# An antibody Fv against a molybdopterin synthase sulfur carrier

A tyrosine sits on a loop of the target, just after two glutamates, offering an aromatic ring beside a patch of negative charge. The target is the molybdopterin synthase sulfur carrier subunit from Chloroflexota, and the binder is an antibody Fv, numbered sequentially along each chain.

Target: MTTVHVRLYAGLQDMIGARDIDMDLPAGATVARLREQLGQQYPVVQAFLPVLVCAVDEEYVPNEHVLREGDRVALIPPVSGGR

Starting design: VH: QVQLPESGPRLVKPSETLSLTCSVSGETSSQSVPFWTWIRQHPGKGLEWIGNIVGPPFKRYSPSLKTRLTISIDTSKNQFYLRLNSATAADTAVYYCARLLRELDPDGNLIYAIDVWGQGTTVTVSS VL: DIVMTQSPLSLPVTPGEPASISCRSSQSLLDSNGVSYLDWYLQKPGQSPQLLIYLASNRASGVPDRFSGSGSGTYFTLKISRVEAEDVGVYYCMQTLSYSLTFGQGTKVEIK

Backbone model:
Amino acid sequence: MTTVHVRLYAGLQDMIGARDIDMDLPAGATVARLREQLGQQYPVVQAFLPVLVCAVDEEYVPNEHVLREGDRVALIPPVSGGR
Amino acid sequence: QVQLPESGPRLVKPSETLSLTCSVSGETSSQSVPFWTWIRQHPGKGLEWIGNIVGPPFKRYSPSLKTRLTISIDTSKNQFYLRLNSATAADTAVYYCARLLRELDPDGNLIYAIDVWGQGTTVTVSS
Amino acid sequence: DIVMTQSPLSLPVTPGEPASISCRSSQSLLDSNGVSYLDWYLQKPGQSPQLLIYLASNRASGVPDRFSGSGSGTYFTLKISRVEAEDVGVYYCMQTLSYSLTFGQGTKVEIK
Repeated sequence: MTTVHVRLYAGLQDMIGARDIDMDLPAGATVARLREQLGQQYPVVQAFLPVLVCAVDEEYVPNEHVLREGDRVALIPPVSGGR
Repeated sequence: QVQLPESGPRLVKPSETLSLTCSVSGETSSQSVPFWTWIRQHPGKGLEWIGNIVGPPFKRYSPSLKTRLTISIDTSKNQFYLRLNSATAADTAVYYCARLLRELDPDGNLIYAIDVWGQGTTVTVSS
Repeated sequence: DIVMTQSPLSLPVTPGEPASISCRSSQSLLDSNGVSYLDWYLQKPGQSPQLLIYLASNRASGVPDRFSGSGSGTYFTLKISRVEAEDVGVYYCMQTLSYSLTFGQGTKVEIK
């Protein structure tokens, strides 16, 4: 098991009801698995999963990026187009 | 209308740092989600992406430039910056700042594209 | 890096006739929703590039309907149904699927 610390940005905070959450992932899990597990745990964010930007150590990372124990992960949704 | 004028020295000596500023006008969001982007075009050549930044200060750099490159943002001034250390003649190019827009329209459809380009500024690296 | 390959690299055209430019990616540009992350840009002589088509087939605001984009995955086409003299310039495809953005080499369109 790998535990990562997830910082939620913008509307994700309101949708999930937290600024920060911890997630337990299988060892060797990638960002793709994190997105999948996030949607399973918080169904309200399912529509945003494909378009979330994921960053580790101040750099955006692709779905194939392997997460490590204690990683700090930021999730950043797109801005809604309405003004 | 968003505009993205580039500014900075047009002549840079080899081994010195190439520094450019992009001033964002017509848009004042301090929590902007678009990727603020630098792109360059060598003489007679095509377009090359350099890197971008989104606030909070999350960045991505072109692998070929990563070891020499810093991109930063000052949201209080509506500016973002390019620093390229250890300049060589191979860095001579027209430099563009650009907005890579990332948003959902009212129907929930993704918009993801460079919708605004600066006018470009030529930087020459020469002794 | 995802390599983008354009064909042709030079395209002489006659006004009033159709034109077609292709772009091939070294990897699929599809996401899990079936969206292809491929844009088309035009750089007219002496100007900055401008957006024509985003996400394979969506025309940007103000772009004439003679421009259309199609394709999915690894192969994409930009078509101009009736070329006008103002359409000259260099056309670039660009992928946005990987955050390390890459452009095709460009296709120079010019009047015969």

That tyrosine is the target's Tyr60, and both VH and VL start out packed against it. Every structure here is computed, as is every verdict on whether binding rises, falls or holds; none is measured.

## The glutamate loop and the target's tail

Q: Good or bad for binding: arginine in place of VH Lys59?

A: Neither, by prediction. Both residues hydrogen-bond to the target's Glu58 backbone to backbone, which plausibly explains why the side chain can change. VL Asn33 loses its packing on the target's Pro50 at no apparent cost. The starting design remains the best design so far.

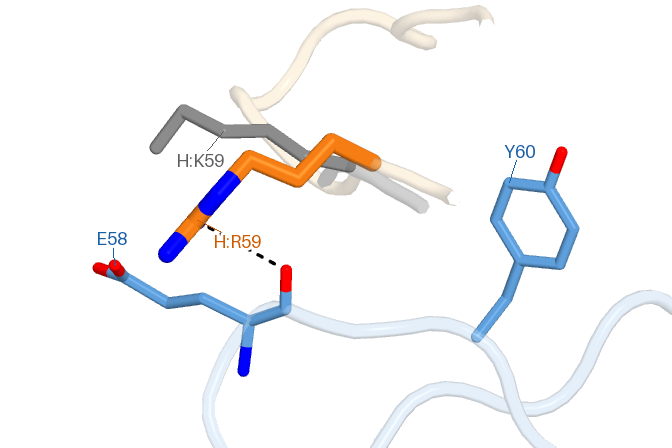
Arginine in place of VH Lys59 near target Glu58 and Tyr60, with the old side chain gray, the new one orange and target residues blue. Throughout, dashed lines are the polar contacts of just the one model drawn; only those that persist from model to model count as bonds in the text.

Q: Is binding impaired by proline in place of VH Val54, together with aspartate in place of VH Glu103?

A: Yes, it is predicted to be severely impaired, and the design has no reliable pose. Val54 packs on the target's Tyr60 and hydrogen-bonds to it through the backbone, while Glu103 only grazes the target's Pro78 and Val79. Proline lacks an amide hydrogen and restricts the backbone, which makes it a suspect, but the pair cannot be separated.

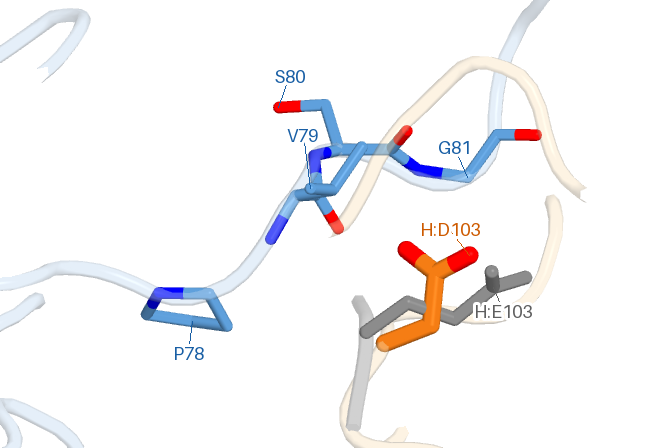
Aspartate in place of VH Glu103, overlaid on the earlier pose beside target Pro78 to Gly81.

Q: Can leucine in place of VH Glu103 be regarded as beneficial for engaging the target?

A: No, it is predicted to be detrimental. A hydrophobic side chain might seem to suit the target's Pro78 and Val79, yet no convincing pose emerges. The glutamate's faint contacts do not explain the loss.

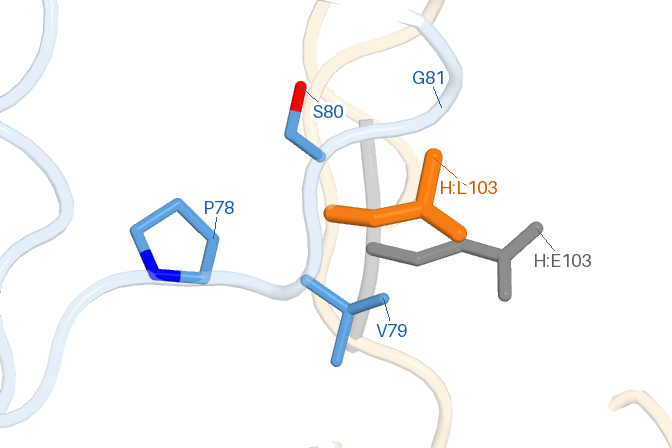
Leucine in place of VH Glu103 beside target Pro78 to Gly81.

## Around CDR-L3 and CDR-H3

Q: Does leucine in place of VL Tyr99 impair binding?

A: Yes, modelled binding is impaired. The tyrosine packs on the target's Val53, Tyr60 and Val61. Leucine may cover that surface less well in this arrangement, though its own placement is uncertain.

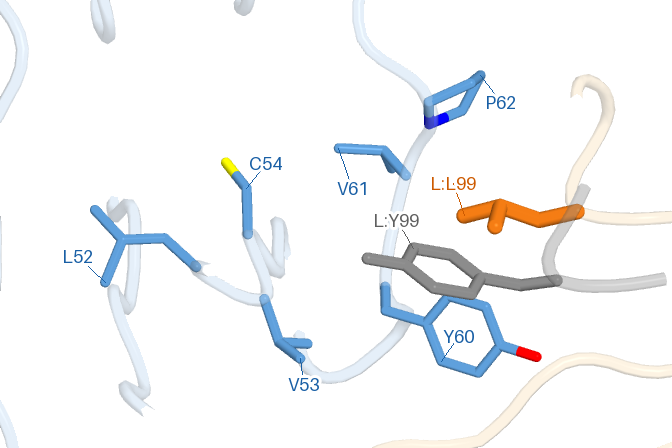
Leucine in place of VL Tyr99 near target Val53, Tyr60 and Val61.

Q: Is leucine in place of VH Asp105 tolerated without loss of affinity?

A: No, predicted affinity drops, and the pose becomes doubtful. Asp105 has no stable contact with the target, so the explanation may lie within CDR-H3, where an aspartate could help shape a turn.

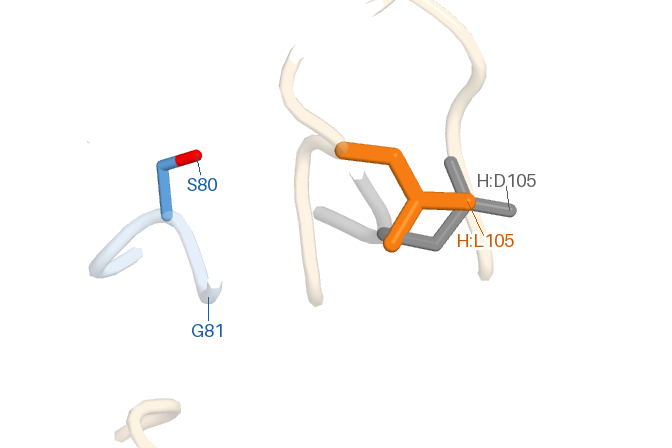
Leucine in place of VH Asp105 near target Ser80 and Gly81.

Q: Good or bad for binding: glutamine in place of VH Glu27, with proline in place of VH Leu104?

A: Very bad, by prediction, with no dependable pose. Glu27 makes no lasting target contact. Leu104, however, packs on the target's Phe48 and Pro78 and forms backbone hydrogen bonds with its Val79 and Gly81. Proline could disturb both roles, although neither mutation is tested alone.

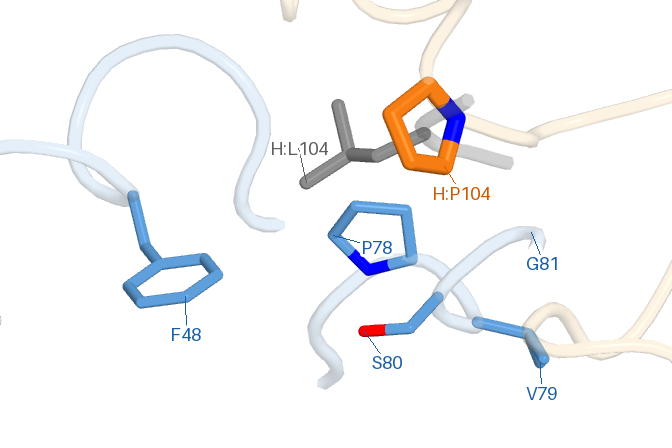
Proline in place of VH Leu104, overlaid on the earlier pose near target Phe48 and Pro78 to Gly81.

Q: Is binding impaired by tyrosine in place of VH Glu103, together with glutamine in place of VL Tyr99?

A: Not at all; predicted binding is enhanced, and the pose shifts. VH Tyr103 just brushes the target's Val51, while VL Gln99 packs on its Tyr60 and Pro62, giving up Val53 and Val61. VH Gln31 and Ser32 gain backbone hydrogen bonds to the target's Val79, and VH Val33 picks up its Val53.

In exchange, VH Phe58 leaves the target's Tyr60, and VH Arg102 lets go of its Ile76 and Pro78. The gain may come from this rearrangement, and neither mutation can take sole credit. Both are carried forward in the new best design so far.

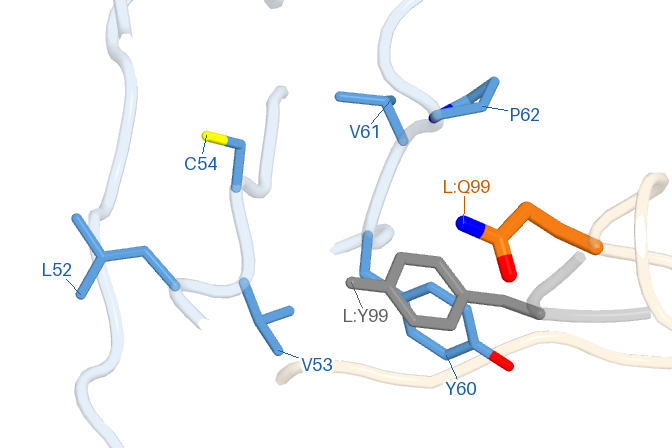
Glutamine in place of VL Tyr99 near target Val53, Tyr60, Val61 and Pro62.

## The flanks of the site

Q: Can phenylalanine in place of VH Gln31, with arginine in place of VH Lys59, be regarded as beneficial?

A: No, the pair is predicted to be highly detrimental and leaves the pose unresolved. Gln31 bonds to the backbone of the target's Val79, whereas Lys59 now only skims its Glu58, Glu59 and Tyr60. Arginine was harmless in the earlier pose, so suspicion leans toward a bulky ring unsettling CDR-H1.

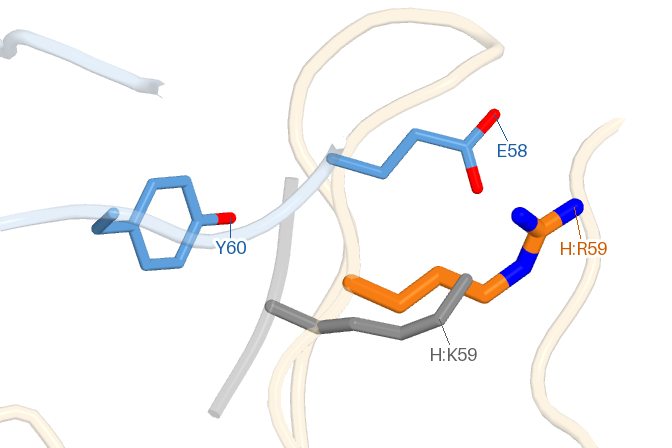
Arginine in place of VH Lys59 near target Glu58 and Tyr60.

Q: Does leucine in place of VL Gln99 impair binding?

A: No, modelled binding is left intact. Leucine keeps the packing on the target's Tyr60 and Pro62 and adds its Val61, while VH Pro34 gains contact with its Val79. These extra contacts bring no clear advantage, so glutamine stays. Leucine here was a setback in the starting design, which suggests that its worth depends on the surrounding residues and pose.

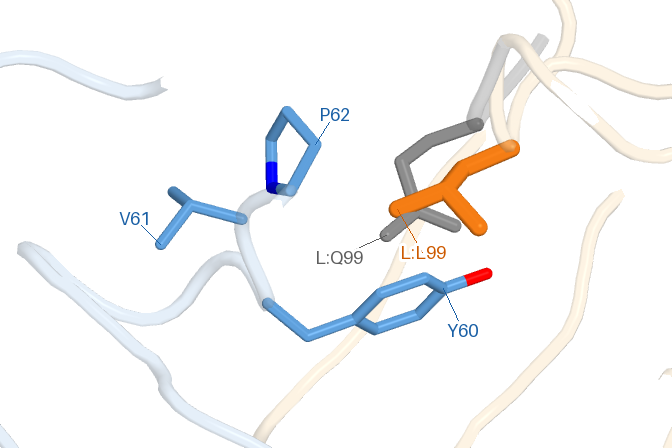
Leucine in place of VL Gln99 near target Tyr60, Val61 and Pro62.

## The backbone from Pro50 to Leu52

Q: Is phenylalanine in place of VH Arg102 tolerated without loss of affinity?

A: No, much of the predicted affinity is lost, along with any reliable pose. Arg102 lies near the target's Arg35, so removing its charge might look helpful. But it also packs on the target's Val51 and hydrogen-bonds to the backbone of Pro50, Val51 and Leu52. A phenyl ring cannot supply such bonds, which probably outweigh the repulsion.

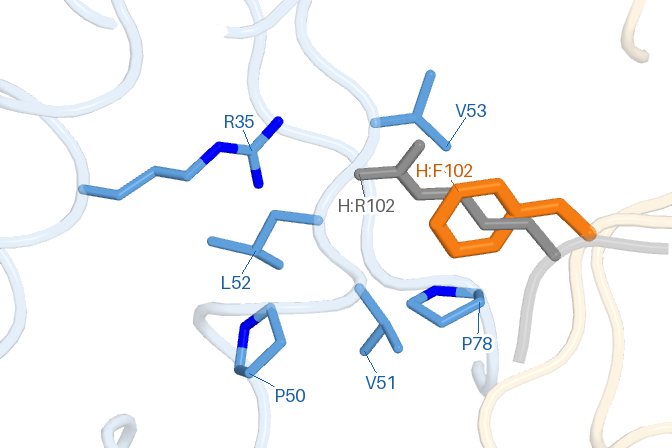
Phenylalanine in place of VH Arg102 near target Arg35 and Pro50 to Val53.

Q: Good or bad for binding: tyrosine in place of VH Arg102?

A: Very bad in the prediction, again without a settled pose. One hydroxyl on a rigid ring seems a poor substitute for a flexible side chain that can donate hydrogen bonds to several backbone carbonyls.

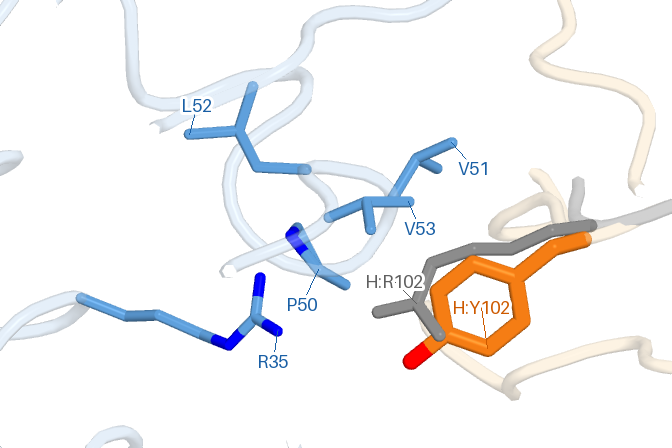
Tyrosine in place of VH Arg102, overlaid on the earlier pose near target Arg35 and Pro50 to Val53.

## CDR-H2 and its neighbours

Q: Is binding impaired by serine in place of VH Pro57?

A: Not at all; predicted binding is greatly enhanced. Both residues only graze the target's Glu58, so their contacts do not explain the gain. Removing the second of two consecutive prolines may let CDR-H2 settle more comfortably. Ser57 joins the best design so far.

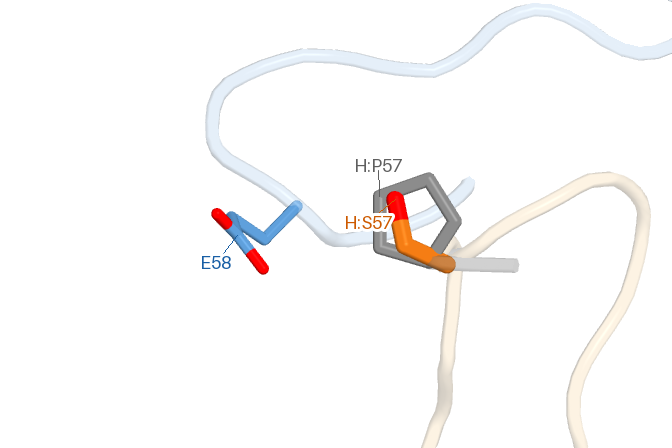
Serine in place of VH Pro57 near target Glu58.

Q: Can glutamine in place of VH Val54, with tyrosine in place of VH Arg102, be regarded as beneficial?

A: No, it is predicted to be strongly detrimental, with no trustworthy pose. Val54 packs on the target's Tyr60, and Arg102 holds the backbone from Pro50 to Leu52 while packing on Val51 and Val53. Tyr102 was already very costly alone, so this design says little about Gln54.

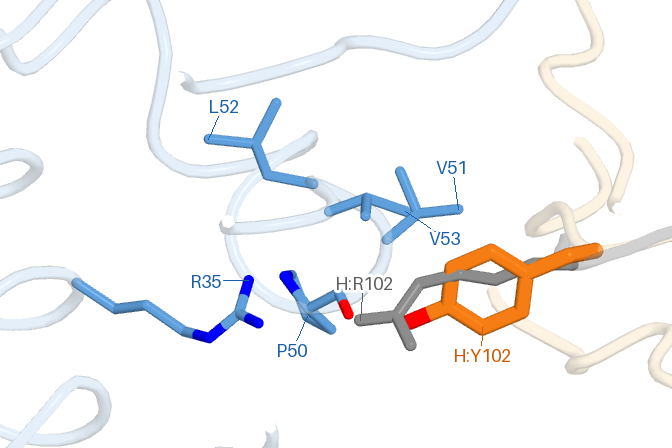
Tyrosine in place of VH Arg102, overlaid on the preceding best pose near target Arg35 and Pro50 to Val53.

Q: Does arginine in place of VH Lys59 impair binding now?

A: No, computed binding is about the same. Lysine now makes both a backbone hydrogen bond and a salt bridge with the target's Glu58, and arginine preserves both. VH Pro34 gains packing on the target's Val79 without evident benefit. Either positive side chain seems to serve, and lysine stays.

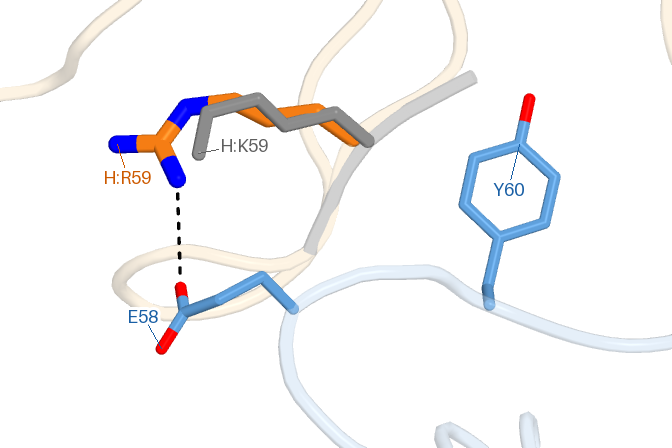
Arginine in place of VH Lys59 beside target Glu58 and Tyr60.

Q: Is glutamine in place of VH Val54, with leucine in place of VH Arg60, tolerated without loss of affinity?

A: No, predicted affinity falls sharply, and no firm pose remains. Both original residues pack on the target's Tyr60, and VH Arg60 also hydrogen-bonds to its backbone. Leucine's side chain cannot make that bond, and glutamine puts a polar group where valine met the ring. Either or both could be responsible.

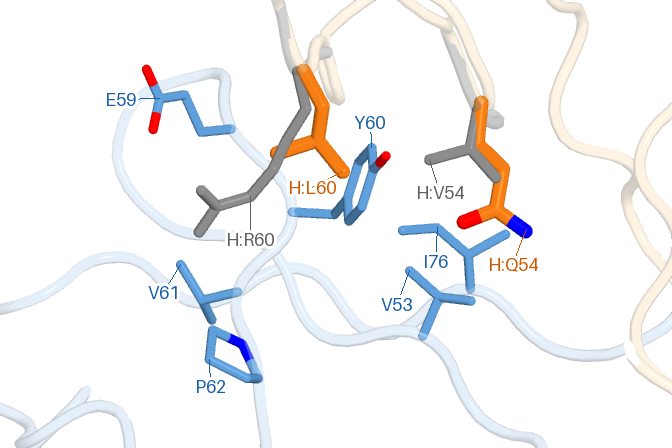
Leucine in place of VH Arg60 and glutamine in place of VH Val54, overlaid on the earlier pose around target Glu59, Tyr60 and Val61.

## What this target wants

The best design overall carries VH Ser57, VH Tyr103 and VL Gln99. It is predicted to bind far better than the start, with moderate confidence in the modelled interface.

Final design: VH: QVQLPESGPRLVKPSETLSLTCSVSGETSSQSVPFWTWIRQHPGKGLEWIGNIVGPSFKRYSPSLKTRLTISIDTSKNQFYLRLNSATAADTAVYYCARLLRYLDPDGNLIYAIDVWGQGTTVTVSS VL: DIVMTQSPLSLPVTPGEPASISCRSSQSLLDSNGVSYLDWYLQKPGQSPQLLIYLASNRASGVPDRFSGSGSGTYFTLKISRVEAEDVGVYYCMQTLSQSLTFGQGTKVEIK

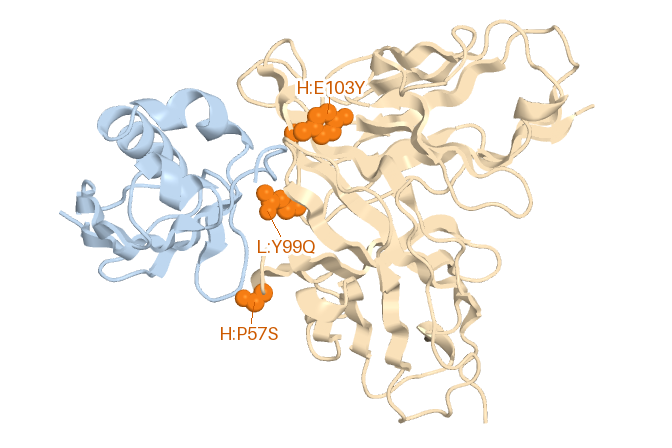
The final complex, with the target pale blue, the binder pale orange and side chains that differ from the start as orange spheres.

The predictions favor surrounding the target's Tyr60 with VH Phe35, Asn52, Val54 and Arg60, plus glutamine or leucine at VL 99 in the shifted pose. Beside them, the aromatic VH Phe58 covers the target's Tyr9, Ala55, Ala74 and Ile76. The target's Glu58 and Glu59 suit positive partners: lysine or arginine at VH 59, and VH Lys66.

The target's backbone matters too. The favored design holds Pro50 to Leu52 with VH Arg102, and Val79 with the main chain of VH Gln31 and Ser32, while VH Leu104 and Leu110 pack on Pro50 and Val51. Serine is strongly preferred to proline at VH 57.

The predictions argue against phenylalanine or tyrosine at VH 102, and against leucine at VH 103 or 105 in the starting design. Proline or glutamine at VH 54, proline at VH 104, phenylalanine at VH 31 and leucine at VH 60 also call for caution, though each appears only in paired mutations.